Researcher: The target is the FDX-ACB domain of the phenylalanine--tRNA ligase beta subunit from Wolbachia sp. subsp. Brugia malayi.

Target sequence: YKHQSVKRDFAFIVNRDVEVGKIINMVKKSSELITEVFVFDVYHGNNMEPNKMSIALSVTFCSPTHTLIEEEIQKESSAIVNLVHKNTGGILR

Starting minibinder: SFEDYLRGKMRSDMPLSQIFDEIEDKSRQSNDFARDYIAYLETKVEIIKARKEAKKYDSKWADVYSDAEEGFQDRANNAKRLLEENLAQ

A model of the two together, with the target as the first chain:
Amino acid sequence: YKHQSVKRDFAFIVNRDVEVGKIINMVKKSSELITEVFVFDVYHGNNMEPNKMSIALSVTFCSPTHTLIEEEIQKESSAIVNLVHKNTGGILR
Amino acid sequence: SFEDYLRGKMRSDMPLSQIFDEIEDKSRQSNDFARDYIAYLETKVEIIKARKEAKKYDSKWADVYSDAEEGFQDRANNAKRLLEENLAQ
């Protein structure tokens, strides 16, 4: 049996030319603590620039050795935000 | 289902712009596809309304889901308009 999983949602403003499959794969492979990544919403908001879209990403964290604490999850979350920005220019909402 | 189709596209190397262009092209070419897409969009609006209520005290996510609700509804309205035009021909 595994330890408690924690899910965190992220909303990014991305260019409409972004390859979402690459984001999913990149984030999934970035940490041993990440067990699942998926995009659950993709849309264009009325106040967005025409070349932008919003993506909603769900990330599940689980450690094989202990129950994660908030500090650990925040560190992983910040790393995800930086990774998405560095590789796609996507901006956390 | 349409959701399975979209999930497959999201796992591909296809850019978002190309995915949505393909959906639009398929909707113009097939009324059944357009109806499936509209049904998907309307289901998403109802799910987002529920998420928005659940997150109403989280100002960031309340704003995100409010934008999402409007965006999906606008897209559903546009898809319905296109279907009406195709049926009128």
């Amino acid at each position: 049996y595994k330890h408690q999983s924690v899910k965190r949602d992220f909303a990014f403003i991305v260019n409409r030319d972004v390859e979402v499959g690459k984001i999913i794969n990149m984030v999934k492979k970035s940490s041993e603590l990440i067990t699942e990544v998926f995009v659950f919403d993709v849309y264009h908001g009325n106040n967005m620039e025409p070349n932008k879209m919003s993506i909603a990403l769900s990330v599940t964290f689980c450690s094989p050795t202990h129950t994660l604490i908030e500090e650990e999850i925040q560190k992983e979350s910040s790393a995800i935000v930086n990774l998405v920005h560095k590789n796609t220019g996507g901006i956390l909402r | 289902s349409f959701e399975d189709y979209l999930r497959g596209k999201m796992r591909s190397d296809m850019p978002l712009s190309q995915i949505f262009d393909e959906i639009e092209d398929k909707s113009r070419q097939s009324n059944d596809f357009a109806r499936d897409y509209i049904a998907y969009l309307e289901t998403k609006v109802e799910i987002i309304k529920a998420r928005k209520e659940a997150k109403k005290y989280d100002s960031k996510w309340a704003d995100v889901y409010s934008d999402a609700e409007e965006g999906f509804q606008d897209r559903a309205n546009n898809a319905k308009r296109l279907l009406e035009e195709n049926l009128a021909q």

Modeller: All structures and changes in binding here are predictions, not measurements.

Researcher: The binder's M10, in helix 1, rests against target V20 and V42, and its backbone hydrogen-bonds to that of G21. What does M10R do?

Modeller: It is predicted to be very harmful. No reliable bound arrangement emerges, probably because arginine brings a charge onto a hydrophobic patch.

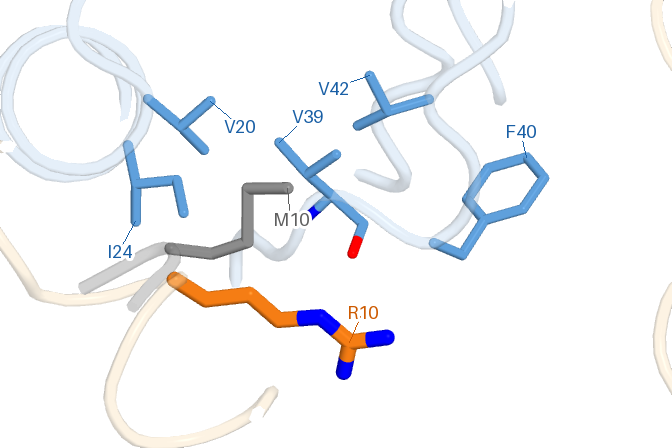
M10R with target V20, V39 and V42, showing the old side chain in gray, the new in orange and target residues in blue. Dashes in these pictures mark polar contacts in a single prediction; the text goes by what most predictions agree on, which may be fewer bonds.

Researcher: What about W61A? That helix 4 tryptophan lies against target strand residues D9, F10 and A11.

Modeller: The predicted harm is large. Alanine keeps no steady contact, binder K60 loses its hydrogen bond to target R93, and binder V64 lets go of target A11 and Y43. The big ring may seat this whole stretch of helix.

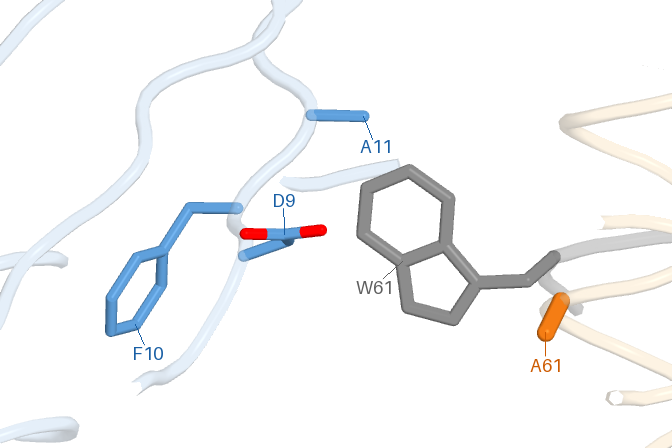
W61A beside target D9, F10 and A11.

Researcher: Further along helix 4, D74 only grazes target N46. How does D74E fare?

Modeller: It is predicted to be harmless, with no gain. Glutamate also just brushes N46, so a longer acid seems to matter little at this edge.

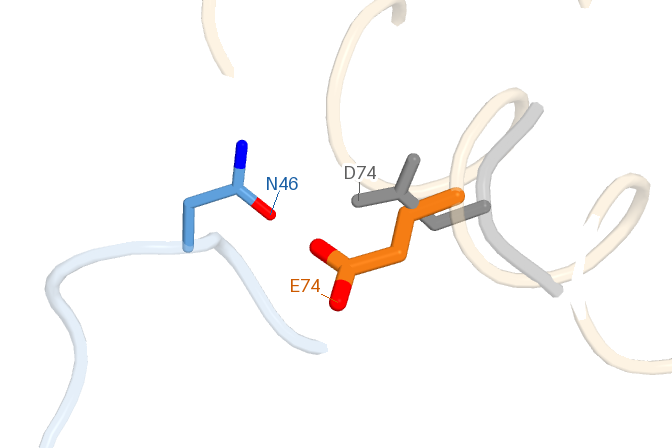
D74E near target N46.

Researcher: Binder L16, in helix 2, nestles among target V18, V20, V42 and M53, with backbone hydrogen bonds to R16 and V18. What happens with L16F?

Modeller: Severe harm is predicted, and the binder cannot be placed with confidence. Phenylalanine is still hydrophobic, which suggests that its size or shape is the problem.

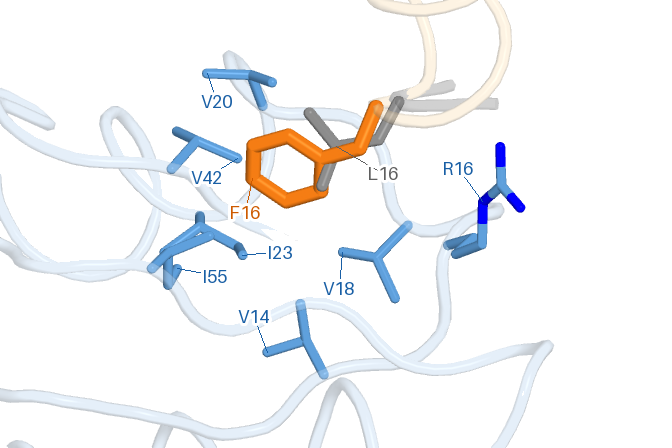
L16F among target V18, V20, V42 and I55.

Researcher: Take D13A/D67P. The binder's loop residue D13 sits near the like charge of target E19, while D67 in helix 4 touches target Y43 and forms a salt bridge with R93.

Modeller: The pair is predicted to be harmful. Both new residues merely skim the target, and the binder shifts. Its E3 and L6 reach target F38, but its M10 and K44 lose hydrogen bonds to target G21 and F40. Proline removes the salt bridge and may distort the helix, though the two mutations' effects cannot be separated.

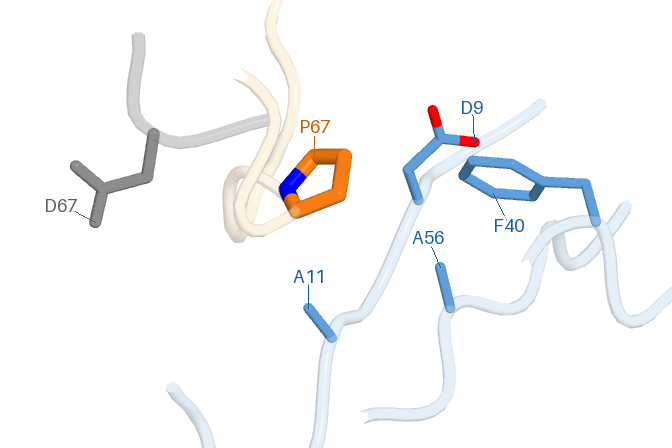
D67P with target D9, A11, F40 and A56, the old binder laid onto the new pose.

Researcher: And R51E? This helix 3 arginine leans on target F40 and pairs with D41.

Modeller: That is predicted to be highly harmful, leaving no dependable model of the complex. The charge reversal likely turns attraction to target D41 into repulsion.

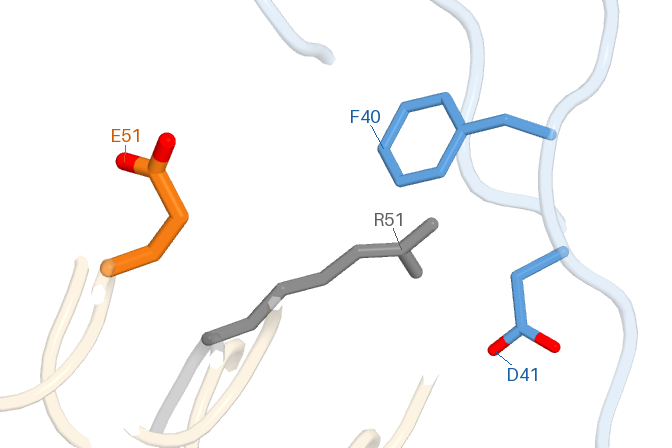
R51E beside target F40 and D41.

Researcher: What does D67F do, replacing the aspartate that meets target Y43 and R93?

Modeller: It is predicted to do great harm. The binder's placement becomes uncertain, plausibly because a bulky ring needs more room and cannot supply the salt bridge to target R93.

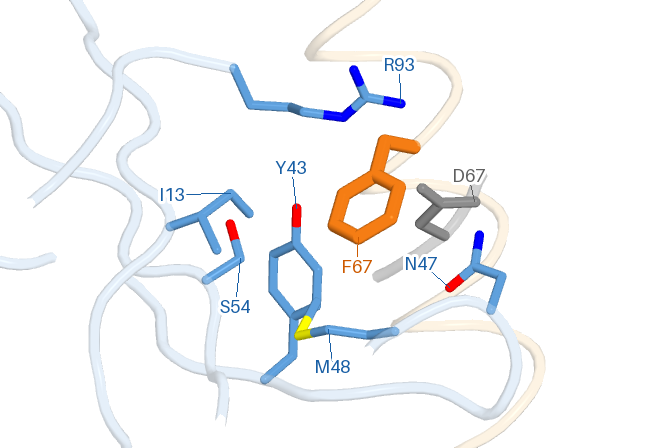
D67F with target Y43, N47 and R93.

Researcher: How about L16E, at the leucine surrounded by target V18, V20, V42 and M53?

Modeller: This variant is predicted to be very harmful and has no convincing bound position. Burying a carboxylate among nonpolar side chains probably costs too much.

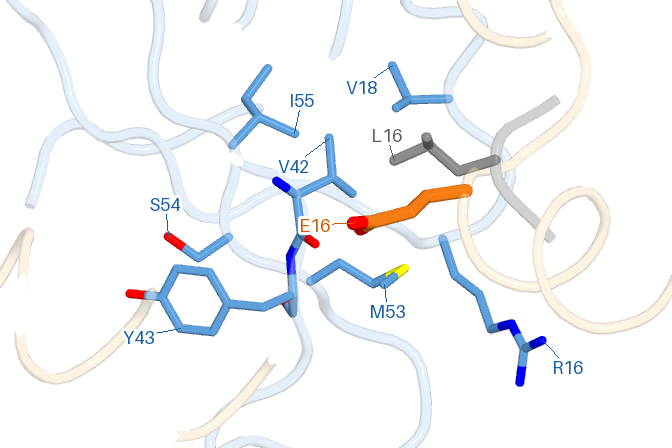
L16E near target V18, V42 and M53, the variant laid onto the earlier design's pose.

Researcher: D13N/S17M changes the aspartate near target E19 and a helix 2 serine that touches target R16 and bonds to its backbone. What follows?

Modeller: Together they are predicted to be harmless, about level with the incumbent. Binder N13 brushes target E19, G21 and K22, while binder M17 keeps the serine's contacts, whose backbone bond presumably needs no particular side chain. Binder D67 slips off target Y43. Removing the like charge brings no evident benefit in this pairing.

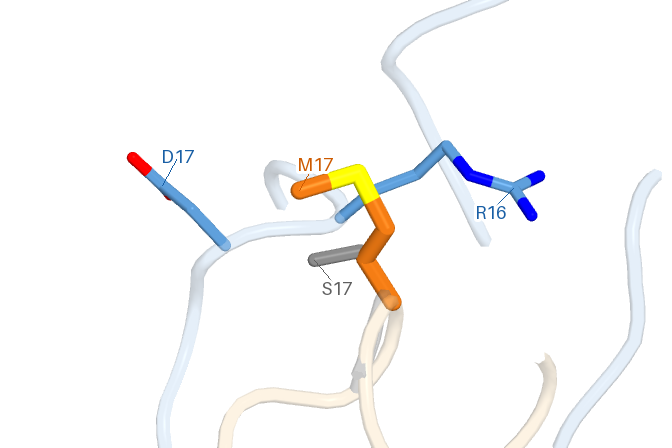
S17M beside target R16 and D17.

Researcher: Binder V64, in helix 4, contacts target A11 and R93, and its backbone hydrogen-bonds to Y43. What of V64L?

Modeller: Predicted binding hardly changes, so it looks harmless. Leucine still meets A11 and R93. Binder D67 now makes the hydrogen bond to target Y43, while binder W61 loses its packing against target F10 and A11. The helix seems to absorb a little extra bulk by trading contacts.

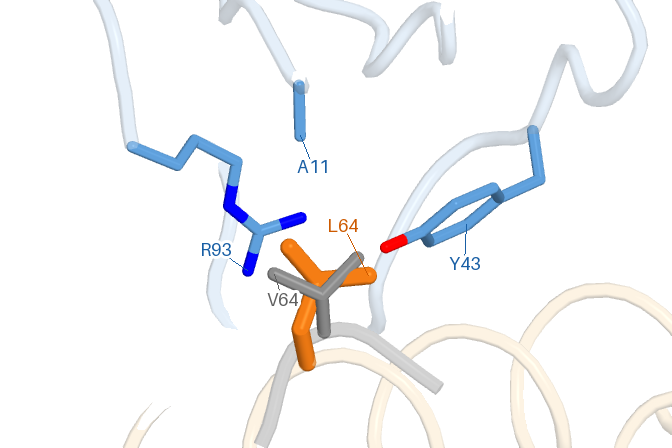
V64L with target A11, Y43 and R93.

Researcher: What does M10L do to the methionine lying on target V20 and V42?

Modeller: It is predicted to be helpful, and this variant becomes the incumbent. Leucine keeps the same partners and the backbone bond to target G21, so the contacts do not explain the gain. Perhaps a less flexible hydrophobic side chain gives up less freedom on binding.

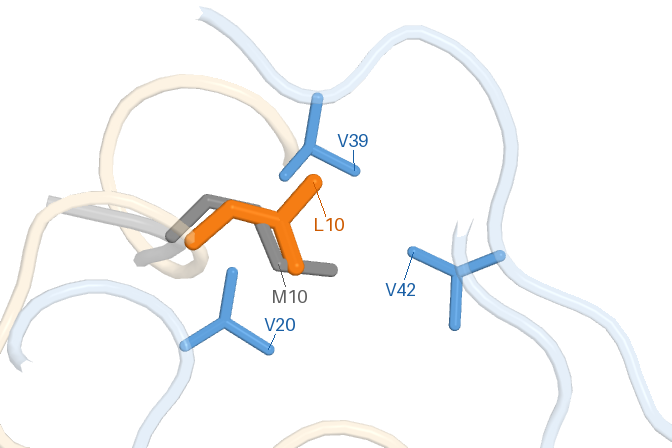
M10L against target V20, V39 and V42.

Researcher: On that background, how does V64F fare, at the valine touching target A11 and R93?

Modeller: It is predicted to be strongly harmful. The ring keeps those partners and also presses on target Y43, S54, I55 and A56, while binder L16 loses packing against target R16. Since leucine is tolerated here, the added contacts may reflect crowding by a larger, rigid group.

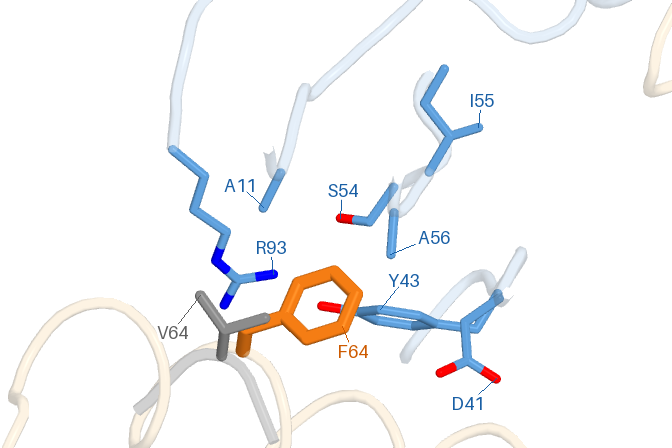
V64F among target A11, Y43, S54, I55, A56 and R93.

Researcher: Binder R11, in helix 1, touches target I24 and hydrogen-bonds to the backbone of V37. And with R11S?

Modeller: The mutation is predicted to be harmless, and the incumbent stays. Serine gives up those interactions and only grazes target G21, so they apparently contribute little.

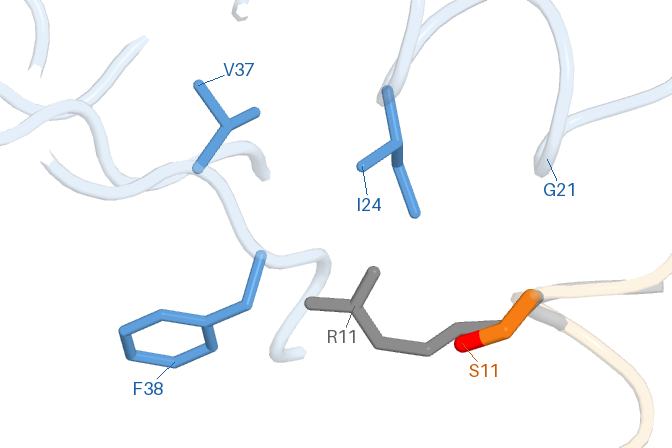
R11S near target G21, I24 and V37.

Researcher: R7, in the same helix, has no steady contact with the target. What does R7Q do?

Modeller: A helpful effect is predicted, making R7Q/M10L the incumbent. Glutamine lies against target F38 and hydrogen-bonds to the backbone of V39. Binder L10 also reaches V39, although binder L16 loses its backbone bond to target R16. The shorter, neutral amide probably suits this strand's exposed backbone.

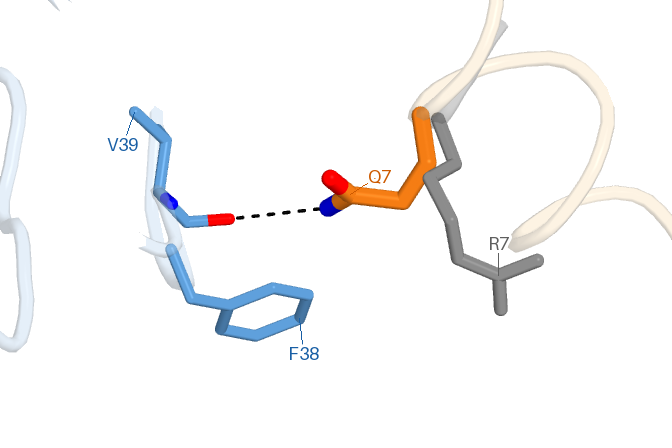
R7Q beside target F38 and V39.

Researcher: Binder L10 now covers target V20, V39 and V42. What about L10T?

Modeller: It is predicted to be harmful. Threonine keeps the backbone bond to target G21 but leaves the valines, and binder Q7 and R11 come away from target F38 and I24. New hydrogen bonds elsewhere do not compensate. Threonine is likely too short and polar for this patch.

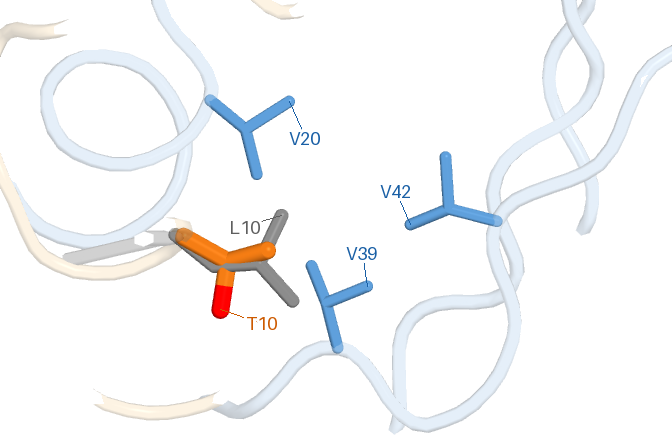
L10T with target V20, V39 and V42.

Researcher: And L10M, restoring methionine against those same valines?

Modeller: The reversal is predicted to be harmful. Methionine holds target V20 and V42 but misses V39, and binder R11 loses target I24. This supports leucine as the better fit, with or without R7Q.

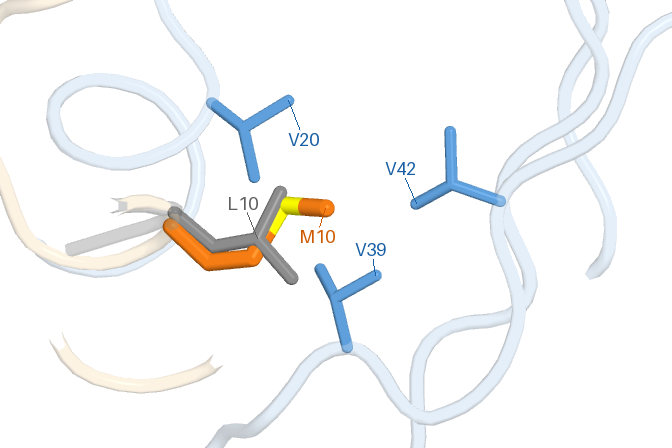
L10M against target V20, V39 and V42.

Researcher: P15I/L16D changes the loop proline resting on target D17 and E19, plus the leucine among target V18, V20, V42 and M53. What is the result?

Modeller: The combination is predicted to be very harmful, with no trustworthy bound structure. By analogy with L16E, a buried acid is the likely cause, but P15I has no variant of its own and may contribute.

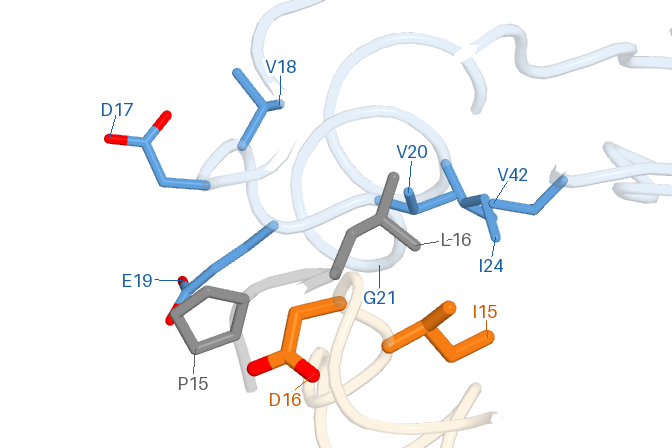
P15I/L16D with target D17, V18, E19, V20 and V42.

Researcher: Consider K60Y/R75M in helix 4. Binder K60 lies along target R93 and hydrogen-bonds to its backbone, while binder R75 just brushes target H44 and M53.

Modeller: This pair is predicted to be helpful and joins the incumbent. Tyrosine keeps the lysine's interactions, and methionine settles against target Y43. Binder A68 replaces V64 in bonding to Y43, binder E70 bonds to target N47, and binder L16 regains its bond to target R16. Binder R11 releases target I24 and V37. Better packing around Y43 may be responsible, but neither mutation can be credited alone.

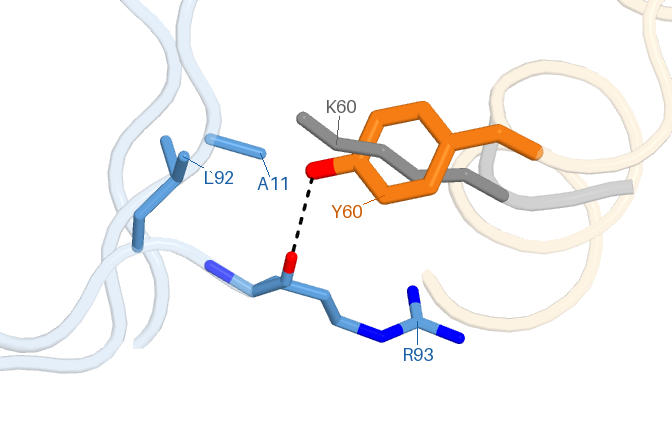
K60Y near target A11, L92 and R93.

Researcher: Which design is best overall?

Modeller: R7Q/M10L/K60Y/R75M, which has a confidently modelled interface and is predicted to bind far better than the start.

Its sequence: SFEDYLQGKLRSDMPLSQIFDEIEDKSRQSNDFARDYIAYLETKVEIIKARKEAKKYDSYWADVYSDAEEGFQDMANNAKRLLEENLAQ

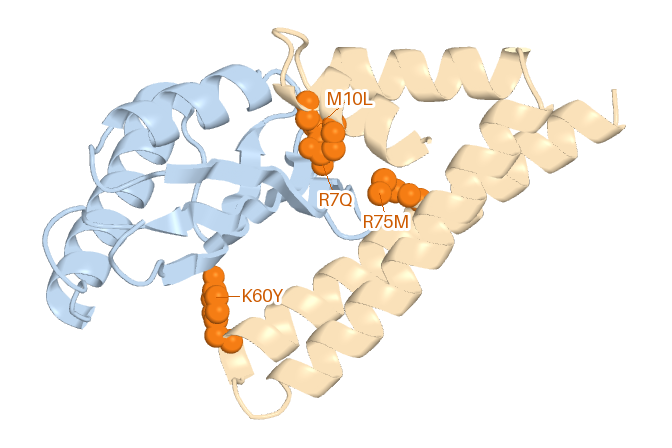
The whole final complex, with the target pale blue, the binder pale orange and side chains that differ from the start as orange spheres.

Researcher: So what does this target want from a binder?

Modeller: The predictions favor closely fitted aliphatic side chains on the target's hydrophobic patch around V20, V42 and M53, with leucine the best of those tried at binder positions 10 and 16. They also favor glutamine at binder position 7, reaching the backbone of target V39, and tryptophan at 61, covering target D9 to A11.

Charges appear best kept complementary, with binder R51 facing target D41 and binder D67 facing target R93. Binder position 64 takes valine or leucine, and Y60 and M75 are favored as a pair. Binder positions 11, 13, 17 and 74 show some tolerance.

The predictions argue against charged or small polar residues on the hydrophobic patch, and against phenylalanine at binder positions 16, 64 or 67. They also disfavor shrinking the side chain at 61, reversing the charge at 51 and, less certainly, placing proline in the helix at 67.